Engineer: The target is the iron dependent repressor from Halobacteria: MATEITSSATGPVGASVGRRTGQYLLAIDWLSEDADQVAPGEIAARLGVSGASVTEMGSKLEDAGLVTVKKYTGVKLTDKGREVARELAWRLCVVENFFEEELSADLNEDQSYGIGYTLPPEAIKRLRDLVDHPCIDRCPQTRQDYDGCRIA

The starting minibinder is: GVREEAAAAHARGEPGNVRLRRITDFFIDAADYFAGKDPDEDFAESRRILFRHLLRFARRLAQ

Computed backbone of the complex, before any changes:
Amino acid sequence: MATEITSSATGPVGASVGRRTGQYLLAIDWLSEDADQVAPGEIAARLGVSGASVTEMGSKLEDAGLVTVKKYTGVKLTDKGREVARELAWRLCVVENFFEEELSADLNEDQSYGIGYTLPPEAIKRLRDLVDHPCIDRCPQTRQDYDGCRIA
Amino acid sequence: GVREEAAAAHARGEPGNVRLRRITDFFIDAADYFAGKDPDEDFAESRRILFRHLLRFARRLAQ
């Protein structure tokens, strides 16, 4: 059996996701509501990157089956892309809650993302149990409809 | 160092809170996890933040 403990941030989801790729998926998930498409300019603004960078990453995400890109309308997560984004969002949220509640430390979003991305899934589950976070293994939806969500 | 300080506080049993022991155990296991890996840029900041807070937490246990 494979003994690698260093998995991608998404564990067994099937797509190996780099740290920067995950940041794009989170941004797209945050900006989208259900079936809505996200304009490239909104992604660029949220991430503080150029439009060219968004275009380049969009092509990579589409090649990986994580988004669909439509000319003139924008980027939409596939079901697989949303699943990845929701797990990353959950990891980030658990880390942020743990640091705030148990350590009285307010991490910024990049720091919380980095820790959540880096730790193996079992470690995130232990943190989740320590804070009794309501989300078990992925964020159930966009943060706007969820009281107590720390990602919103 | 930090791992030894956390372990010493744990052995004394000074915290009366099972939660504090579980948090200490988490940080010890996380330190072991990072010690088994090649350092890279993606781990460096995350590891530094984790160890900083482990030190703060260990000092609370020693009081």
């Amino acid at each position: 059996m494979a003994t690698e403990i260093t998995s991608s941030a998404t564990g067994p989801v099937g797509a190996s996701v780099g740290r920067r790729t995950g940041q794009y998926l989170l941004a797209i998930d945050w900006l989208s509501e259900d079936a809505d498409q996200v304009a490239p300019g909104e992604i660029a603004a949220r991430l503080g990157v150029s439009g060219a960078s968004v275009t380049e990453m969009g092509s990579k995400l589409e090649d990986a089956g994580l988004v669909t890109v439509k000319k003139y309308t924008g980027v939409k997560l596939t079901d697989k892309g949303r699943e990845v984004a929701r797990e990353l969002a959950w990891r980030l949220c658990v880390v942020e809650n743990f640091f705030e509640e148990e350590l009285s430390a307010d991490l910024n979003e990049d720091q919380s993302y980095g820790i959540g991305y880096t730790l193996p899934p079992e470690a995130i589950k232990r943190l989740r149990d320590l804070v009794d976070h309501p989300c078990i293994d992925r964020c159930p939806q966009t943060r706007q409809d969820y009281d107590g969500c720390r990602i919103a | 160092g930090v791992r030894e300080e956390a372990a010493a506080a744990h052995a004394r049993g000074e915290p009366g809170n099972v939660r504090l022991r579980r948090i200490t155990d988490f940080f010890i296991d996380a330190a072991d996890y990072f010690a088994g890996k090649d350092p890279d840029e993606d781990f460096a900041e995350s590891r530094r933040i984790l160890f900083r807070h482990l030190l703060r937490f260990a000092r609370r246990l020693a009081q």

Where do they meet?

Analyst: The binder's second and third helices cover a mostly helical site, where hydrophobic target residues such as Phe99, Leu103 and Leu119 lie among polar ones such as Glu102, Thr118 and Arg126. Both chains have an Arg19. All structures and outcomes here are predictions, and real binding may differ. Each candidate is compared with the baseline, the best design so far.

Engineer: What is your verdict on E45H/L50A: a help, a hindrance, or neither?

Analyst: A large predicted hindrance. In the baseline's third helix, Glu45 grazes target Gln111, and Leu50 grazes target Phe99 and Leu119. The candidate has no reliable bound arrangement. Alanine may leave a hydrophobic gap, but the two mutations cannot be judged separately.

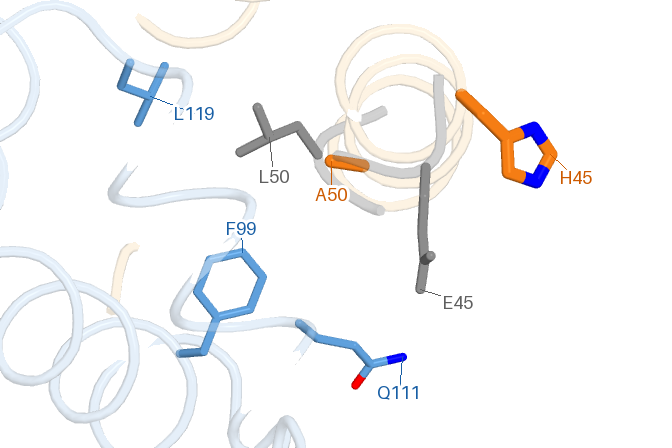
E45H/L50A is overlaid on the baseline pose near target Phe99, Gln111 and Leu119, with old side chains gray, new ones orange and target residues blue. Here and below, any dashes link polar atoms that lie close in one sampled model; the text counts only contacts that most of the models share.

Engineer: Does R19A strengthen binding?

Analyst: No, predicted binding gets much weaker. Binder Arg19, in the second helix, forms a salt bridge with target Glu102 and a hydrogen bond to the backbone of target Leu130. Alanine's side chain can make neither, which may explain why the candidate cannot be placed confidently.

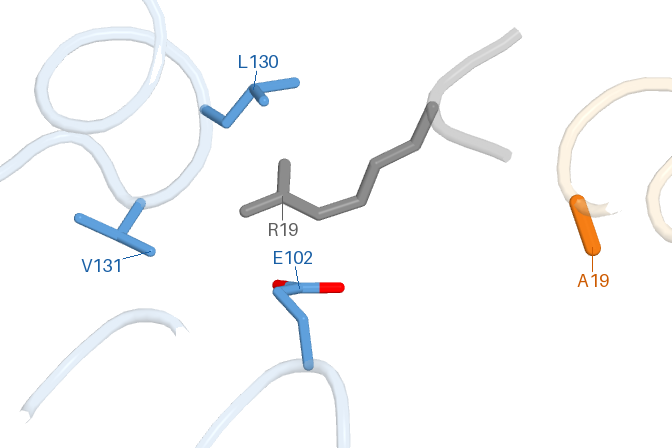
R19A is overlaid on the baseline pose near target Glu102, Leu130 and Val131.

Engineer: Estimate whether F43L improves, impairs, or maintains binding.

Analyst: It likely impairs it. Phe43, in the binder's third helix, rests against target Thr118. With leucine the pose becomes uncertain, so there are no new contacts to explain the loss.

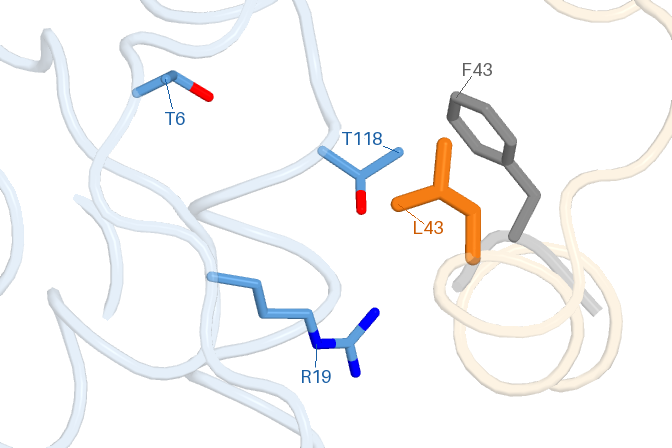
F43L is shown with target Thr6, Arg19 and Thr118.

Engineer: Does R22F make this a better or a worse binder?

Analyst: A far worse one, as modelled. Arg22, in the binder's second helix, lies against target Leu130, and the candidate has no dependable pose. A rigid ring may fit poorly where a flexible side chain is accommodated.

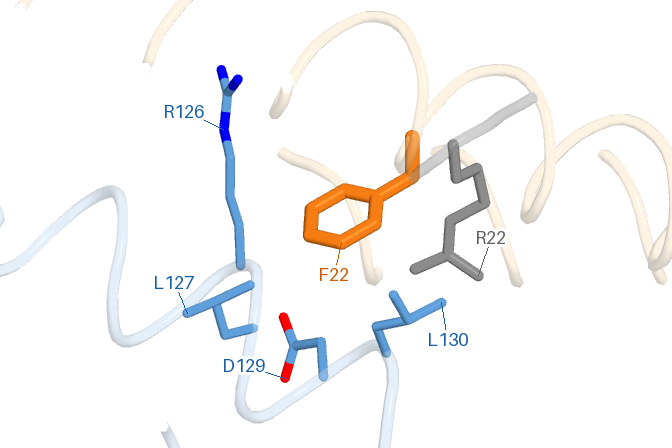
R22F is shown with target Arg126, Leu127, Asp129 and Leu130.

Engineer: Is R19Y a help, a hindrance, or neither?

Analyst: A predicted hindrance, with the binder's placement unresolved. Tyrosine can form hydrogen bonds but, like alanine, lacks the positive charge that pairs with target Glu102. That suggests the salt bridge matters.

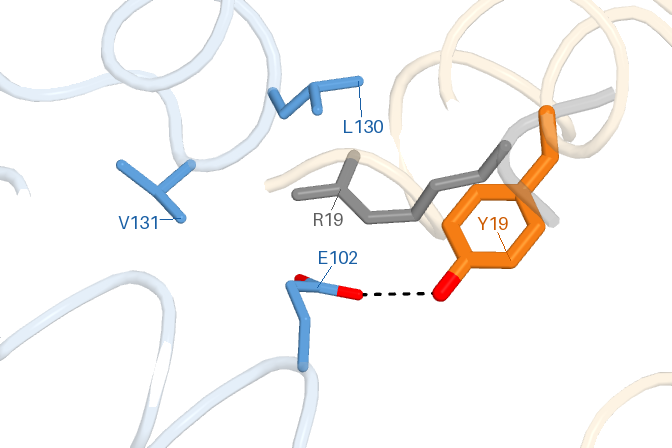
R19Y is shown with target Glu102, Leu130 and Val131.

Engineer: Does Y33N/H53F strengthen binding?

Analyst: No, predicted binding stays about the same, so the baseline stands. In the binder's second helix, Asn33 keeps tyrosine's contact with target Pro120, adds Leu119 and hydrogen bonds to the Thr118 backbone. In the third, Phe53 meets target Phe99 and Leu103 as histidine does. Losses elsewhere, including binder Phe26 against target Arg126, may offset the gains.

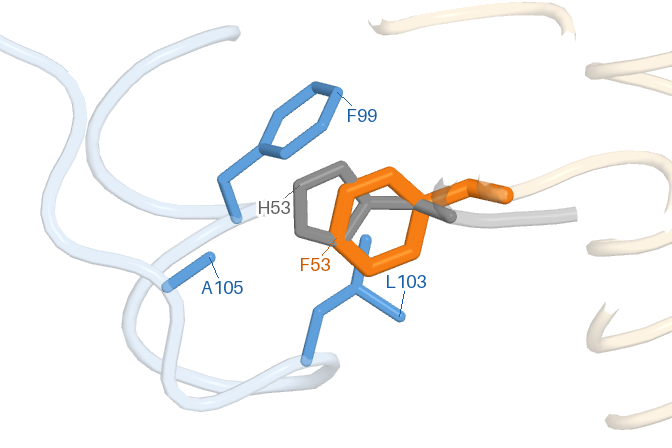
H53F is shown with target Phe99, Leu103 and Ala105.

Engineer: Would you expect A30V to improve, impair, or maintain binding?

Analyst: It likely improves binding, and this candidate becomes the baseline. Ala30, in the binder's second helix, has no steady target contact, whereas valine reaches target Leu119. Its extra methyl groups plausibly fill space beside that leucine. Binder Leu50 also gains contact with target Ile115, while binder Ile49 loses target Phe99.

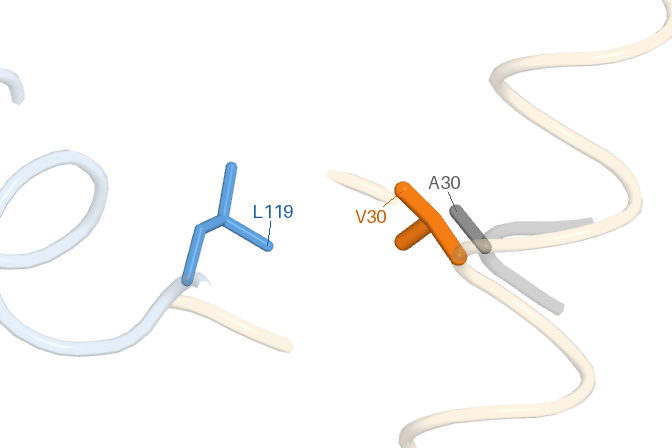
A30V is shown with target Leu119.

Engineer: Does H10L/F43D give a better or a worse binder?

Analyst: A better one, by prediction, and both mutations carry forward. Binder Asp43 keeps phenylalanine's contact with target Thr118 and adds a hydrogen bond to it, while binder Ser46 gains one to target Arg19. A carboxylate seems suited to this polar corner. Position 10, in the binder's first helix, has no steady target contact before or after, though its contribution cannot be excluded.

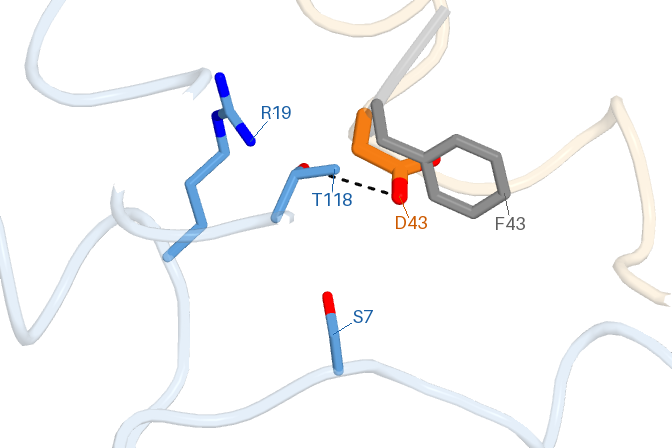
F43D is shown with target Ser7, Arg19 and Thr118.

Engineer: Your verdict on E41V/D42W: help, hindrance, or neither?

Analyst: A large hindrance in the prediction. Early in the binder's third helix, Glu41 has no steady target contact and Asp42 only brushes target Arg19. The candidate has no trustworthy pose. Tryptophan's bulk or the loss of negative charge near that arginine could be responsible.

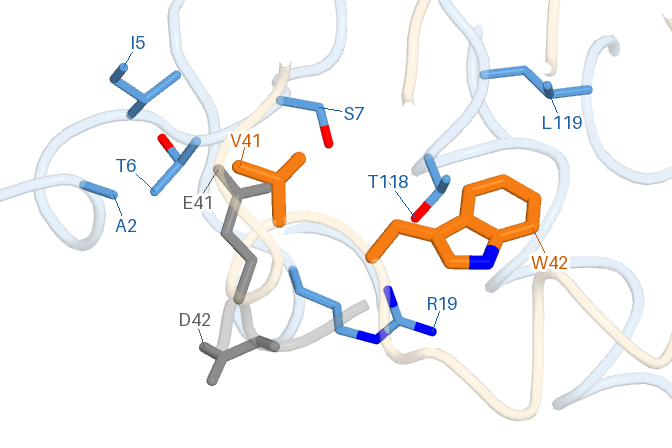
E41V/D42W is overlaid on the baseline pose near target Ala2, Ile5, Thr6, Ser7, Arg19, Thr118 and Leu119.

Engineer: Does R47L strengthen binding?

Analyst: Yes, it strengthens predicted binding and joins the baseline. Arg47, in the binder's third helix, hardly reaches target Thr118, while leucine settles against it. A compact nonpolar side chain may cover threonine's methyl group better. Nearby, binder Ser46 gains a hydrogen bond to the backbone of target Gly114, and binder Phe34 trades target Leu119 for Pro120.

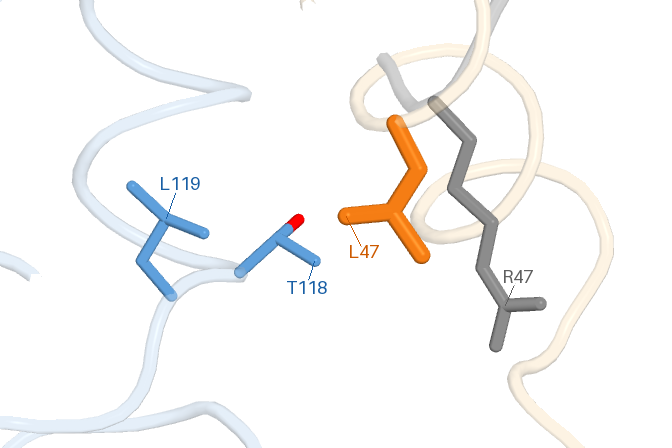
R47L is shown with target Thr118 and Leu119.

Engineer: Estimate whether R19Y/D42W improves, impairs, or maintains binding.

Analyst: It likely impairs binding severely. The binder gives up the arginine paired with target Glu102 and the aspartate resting on target Arg19, and no convincing pose emerges. R19Y is already unfavorable alone, while the share due to D42W is unclear.

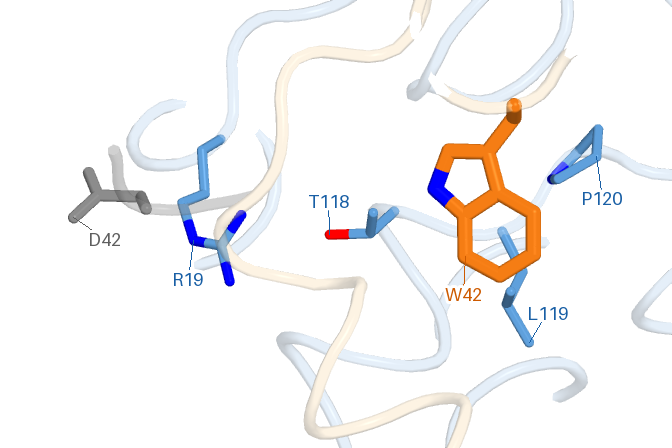
D42W is overlaid on the baseline pose near target Arg19, Thr118, Leu119 and Pro120.

Engineer: Is the binder better or worse with F27I/F57E?

Analyst: Better, as computed, and both mutations enter the baseline. Binder position 27, in the second helix, has no steady target contact with either side chain at this stage. In the third helix, Glu57 touches target Leu103 just as phenylalanine does. The contacts don't explain the gain, and neither mutation can take sole credit.

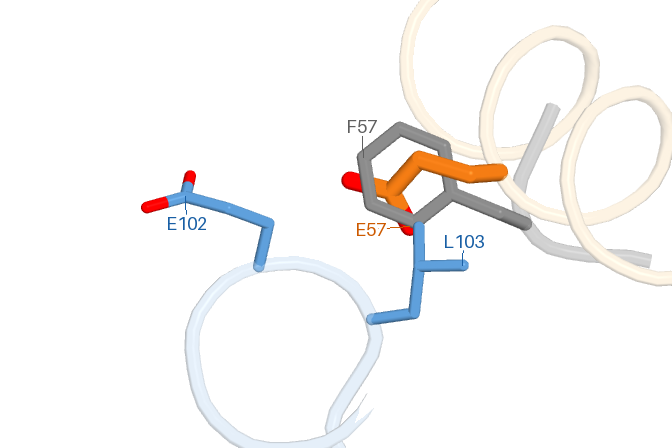
F57E is shown with target Glu102 and Leu103.

Engineer: Would you call F26L a help, a hindrance, or neither?

Analyst: Neither, really, in the prediction, so Phe26 stays. From the binder's second helix, both side chains lie against target Ala123, Arg126 and Leu127. This patch appears to accept hydrophobic bulk without needing a ring.

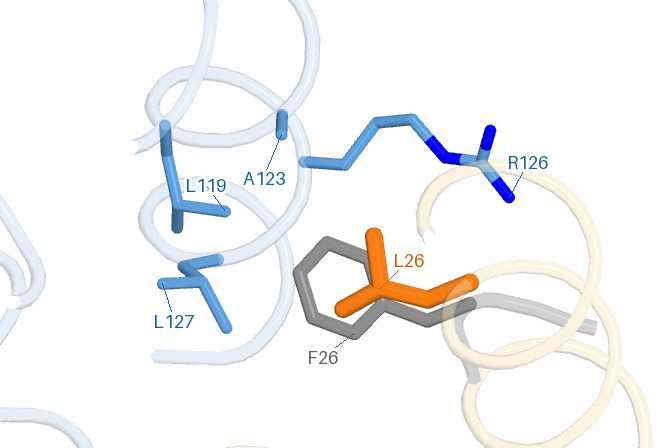
F26L is shown with target Leu119, Ala123, Arg126 and Leu127.

Engineer: Does R22G strengthen binding?

Analyst: No, modelled binding stays about the same, and Arg22 remains. Glycine loses arginine's hydrogen bond to the backbone of target Asp129 and its contact with target Leu130. These seem dispensable here, which suggests that R22F, on its earlier baseline, suffers from the added ring.

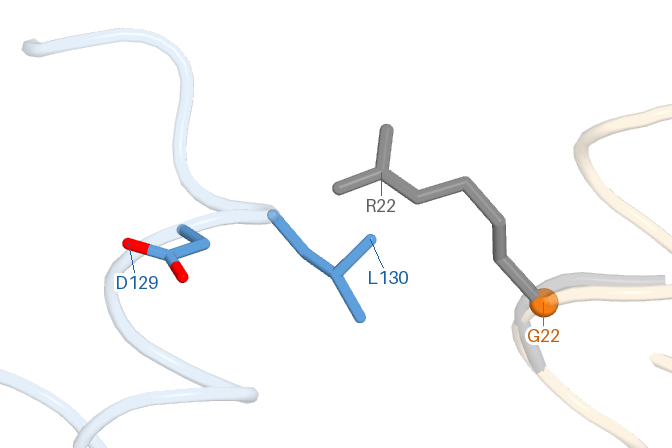
R22G is shown with target Asp129 and Leu130.

Engineer: Do you expect I49V to improve, impair, or maintain binding?

Analyst: It likely maintains it, leaving the baseline unchanged. Ile49, in the binder's third helix, leans on target Gln111, while the shorter valine only skims target Leu107, Gln111 and Ile115. Close packing here seems to contribute little.

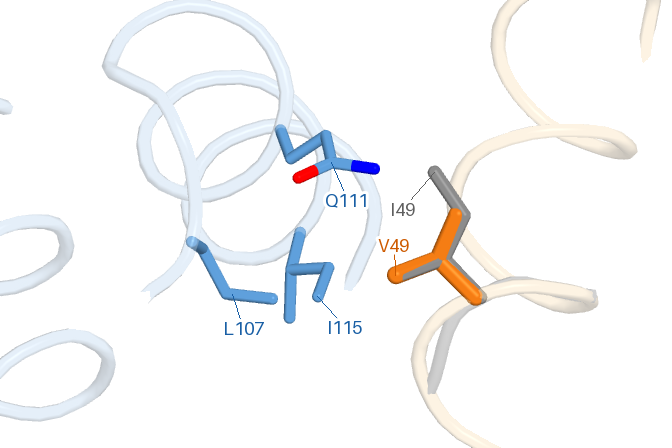
I49V is shown with target Leu107, Gln111 and Ile115.

Engineer: Does L54F make a better or a worse binder?

Analyst: Neither; predicted binding stays comparable, and Leu54 is retained. From the binder's third helix, leucine touches target Phe98, and phenylalanine also reaches target Phe99, Leu103 and Leu127. The ring matches this hydrophobic patch chemically, and the contacts don't reveal why it brings no gain.

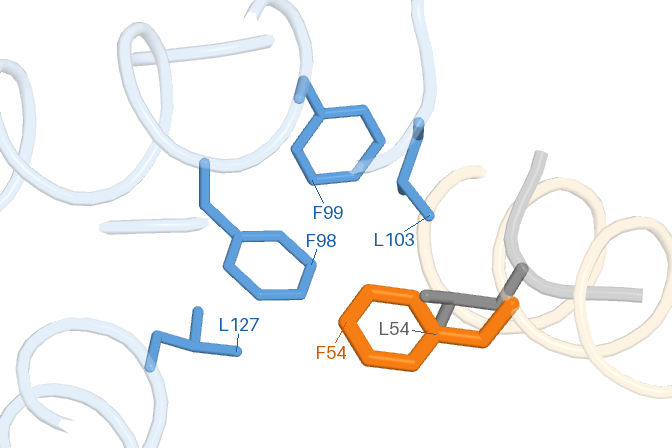
L54F is shown with target Phe98, Phe99, Leu103 and Leu127.

Engineer: What is your verdict on D42E/H53F: help, hindrance, or neither?

Analyst: Neither, as predicted, so the pair is not kept. Binder Glu42 preserves aspartate's charge and its contact with target Arg19. Binder Phe53 keeps histidine's contact with target Phe99 and extends to target loop residues Ala105 and Leu107, apparently without net benefit.

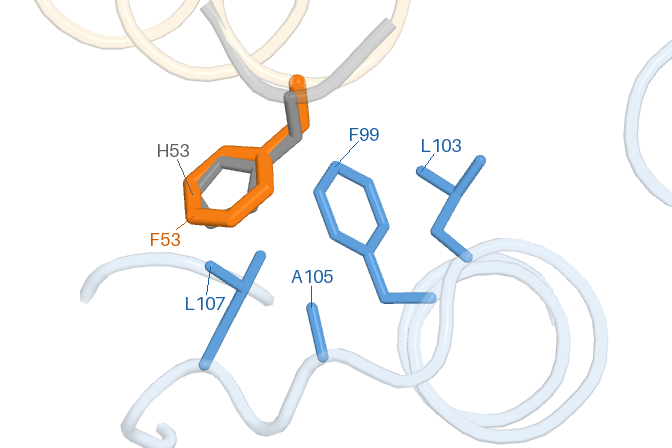
H53F is shown with target Phe99, Leu103, Ala105 and Leu107.

Engineer: Which design ranks highest overall?

Analyst: The one carrying H10L/F27I/A30V/F43D/R47L/F57E, which is predicted to bind far better than the start: GVREEAAAALARGEPGNVRLRRITDFIIDVADYFAGKDPDEDDAESLRILFRHLLREARRLAQ

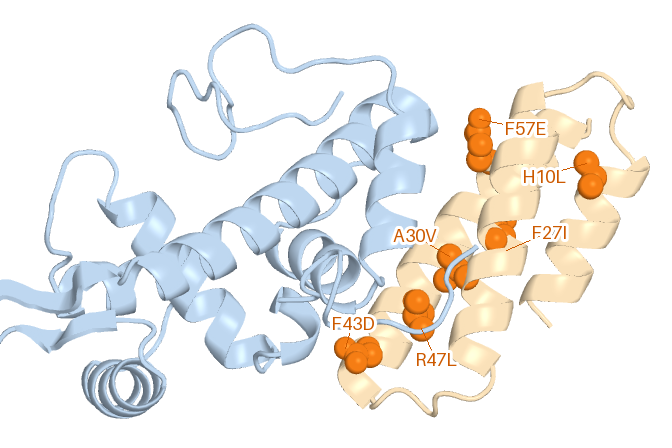
The whole final complex is shown with the target pale blue, the binder pale orange and side chains that differ from the start as orange spheres.

Engineer: What does this target want from a binder?

Analyst: The predictions favor a hydrophobic face with matched charges around it. On the binder's second helix, that means phenylalanine or leucine at 26 against target Ala123 and Leu127, and valine at 30 against target Leu119. On the third, it means leucine at 47 against target Thr118, with binder Leu50 and Leu54 covering target Phe99 and Phe98.

For polar contacts, they favor binder Arg19 opposite target Glu102. Binder Asp43, favored together with Leu10, hydrogen bonds to target Thr118 and forms a salt bridge with target Arg19 in the final design. Binder Asp29 pairs with target Arg126, and binder Ser46 bonds to target Arg19 and Gly114, though neither position is varied. Binder Ile27 and Glu57 are favored jointly, for unclear reasons.

The predictions disfavor removing the binder's charge at 19, phenylalanine at 22, leucine at 43, and the pairs E45H/L50A and E41V/D42W. Candidates with phenylalanine at 53 or 54 are tolerated, but touching more of the target does not by itself improve predicted binding.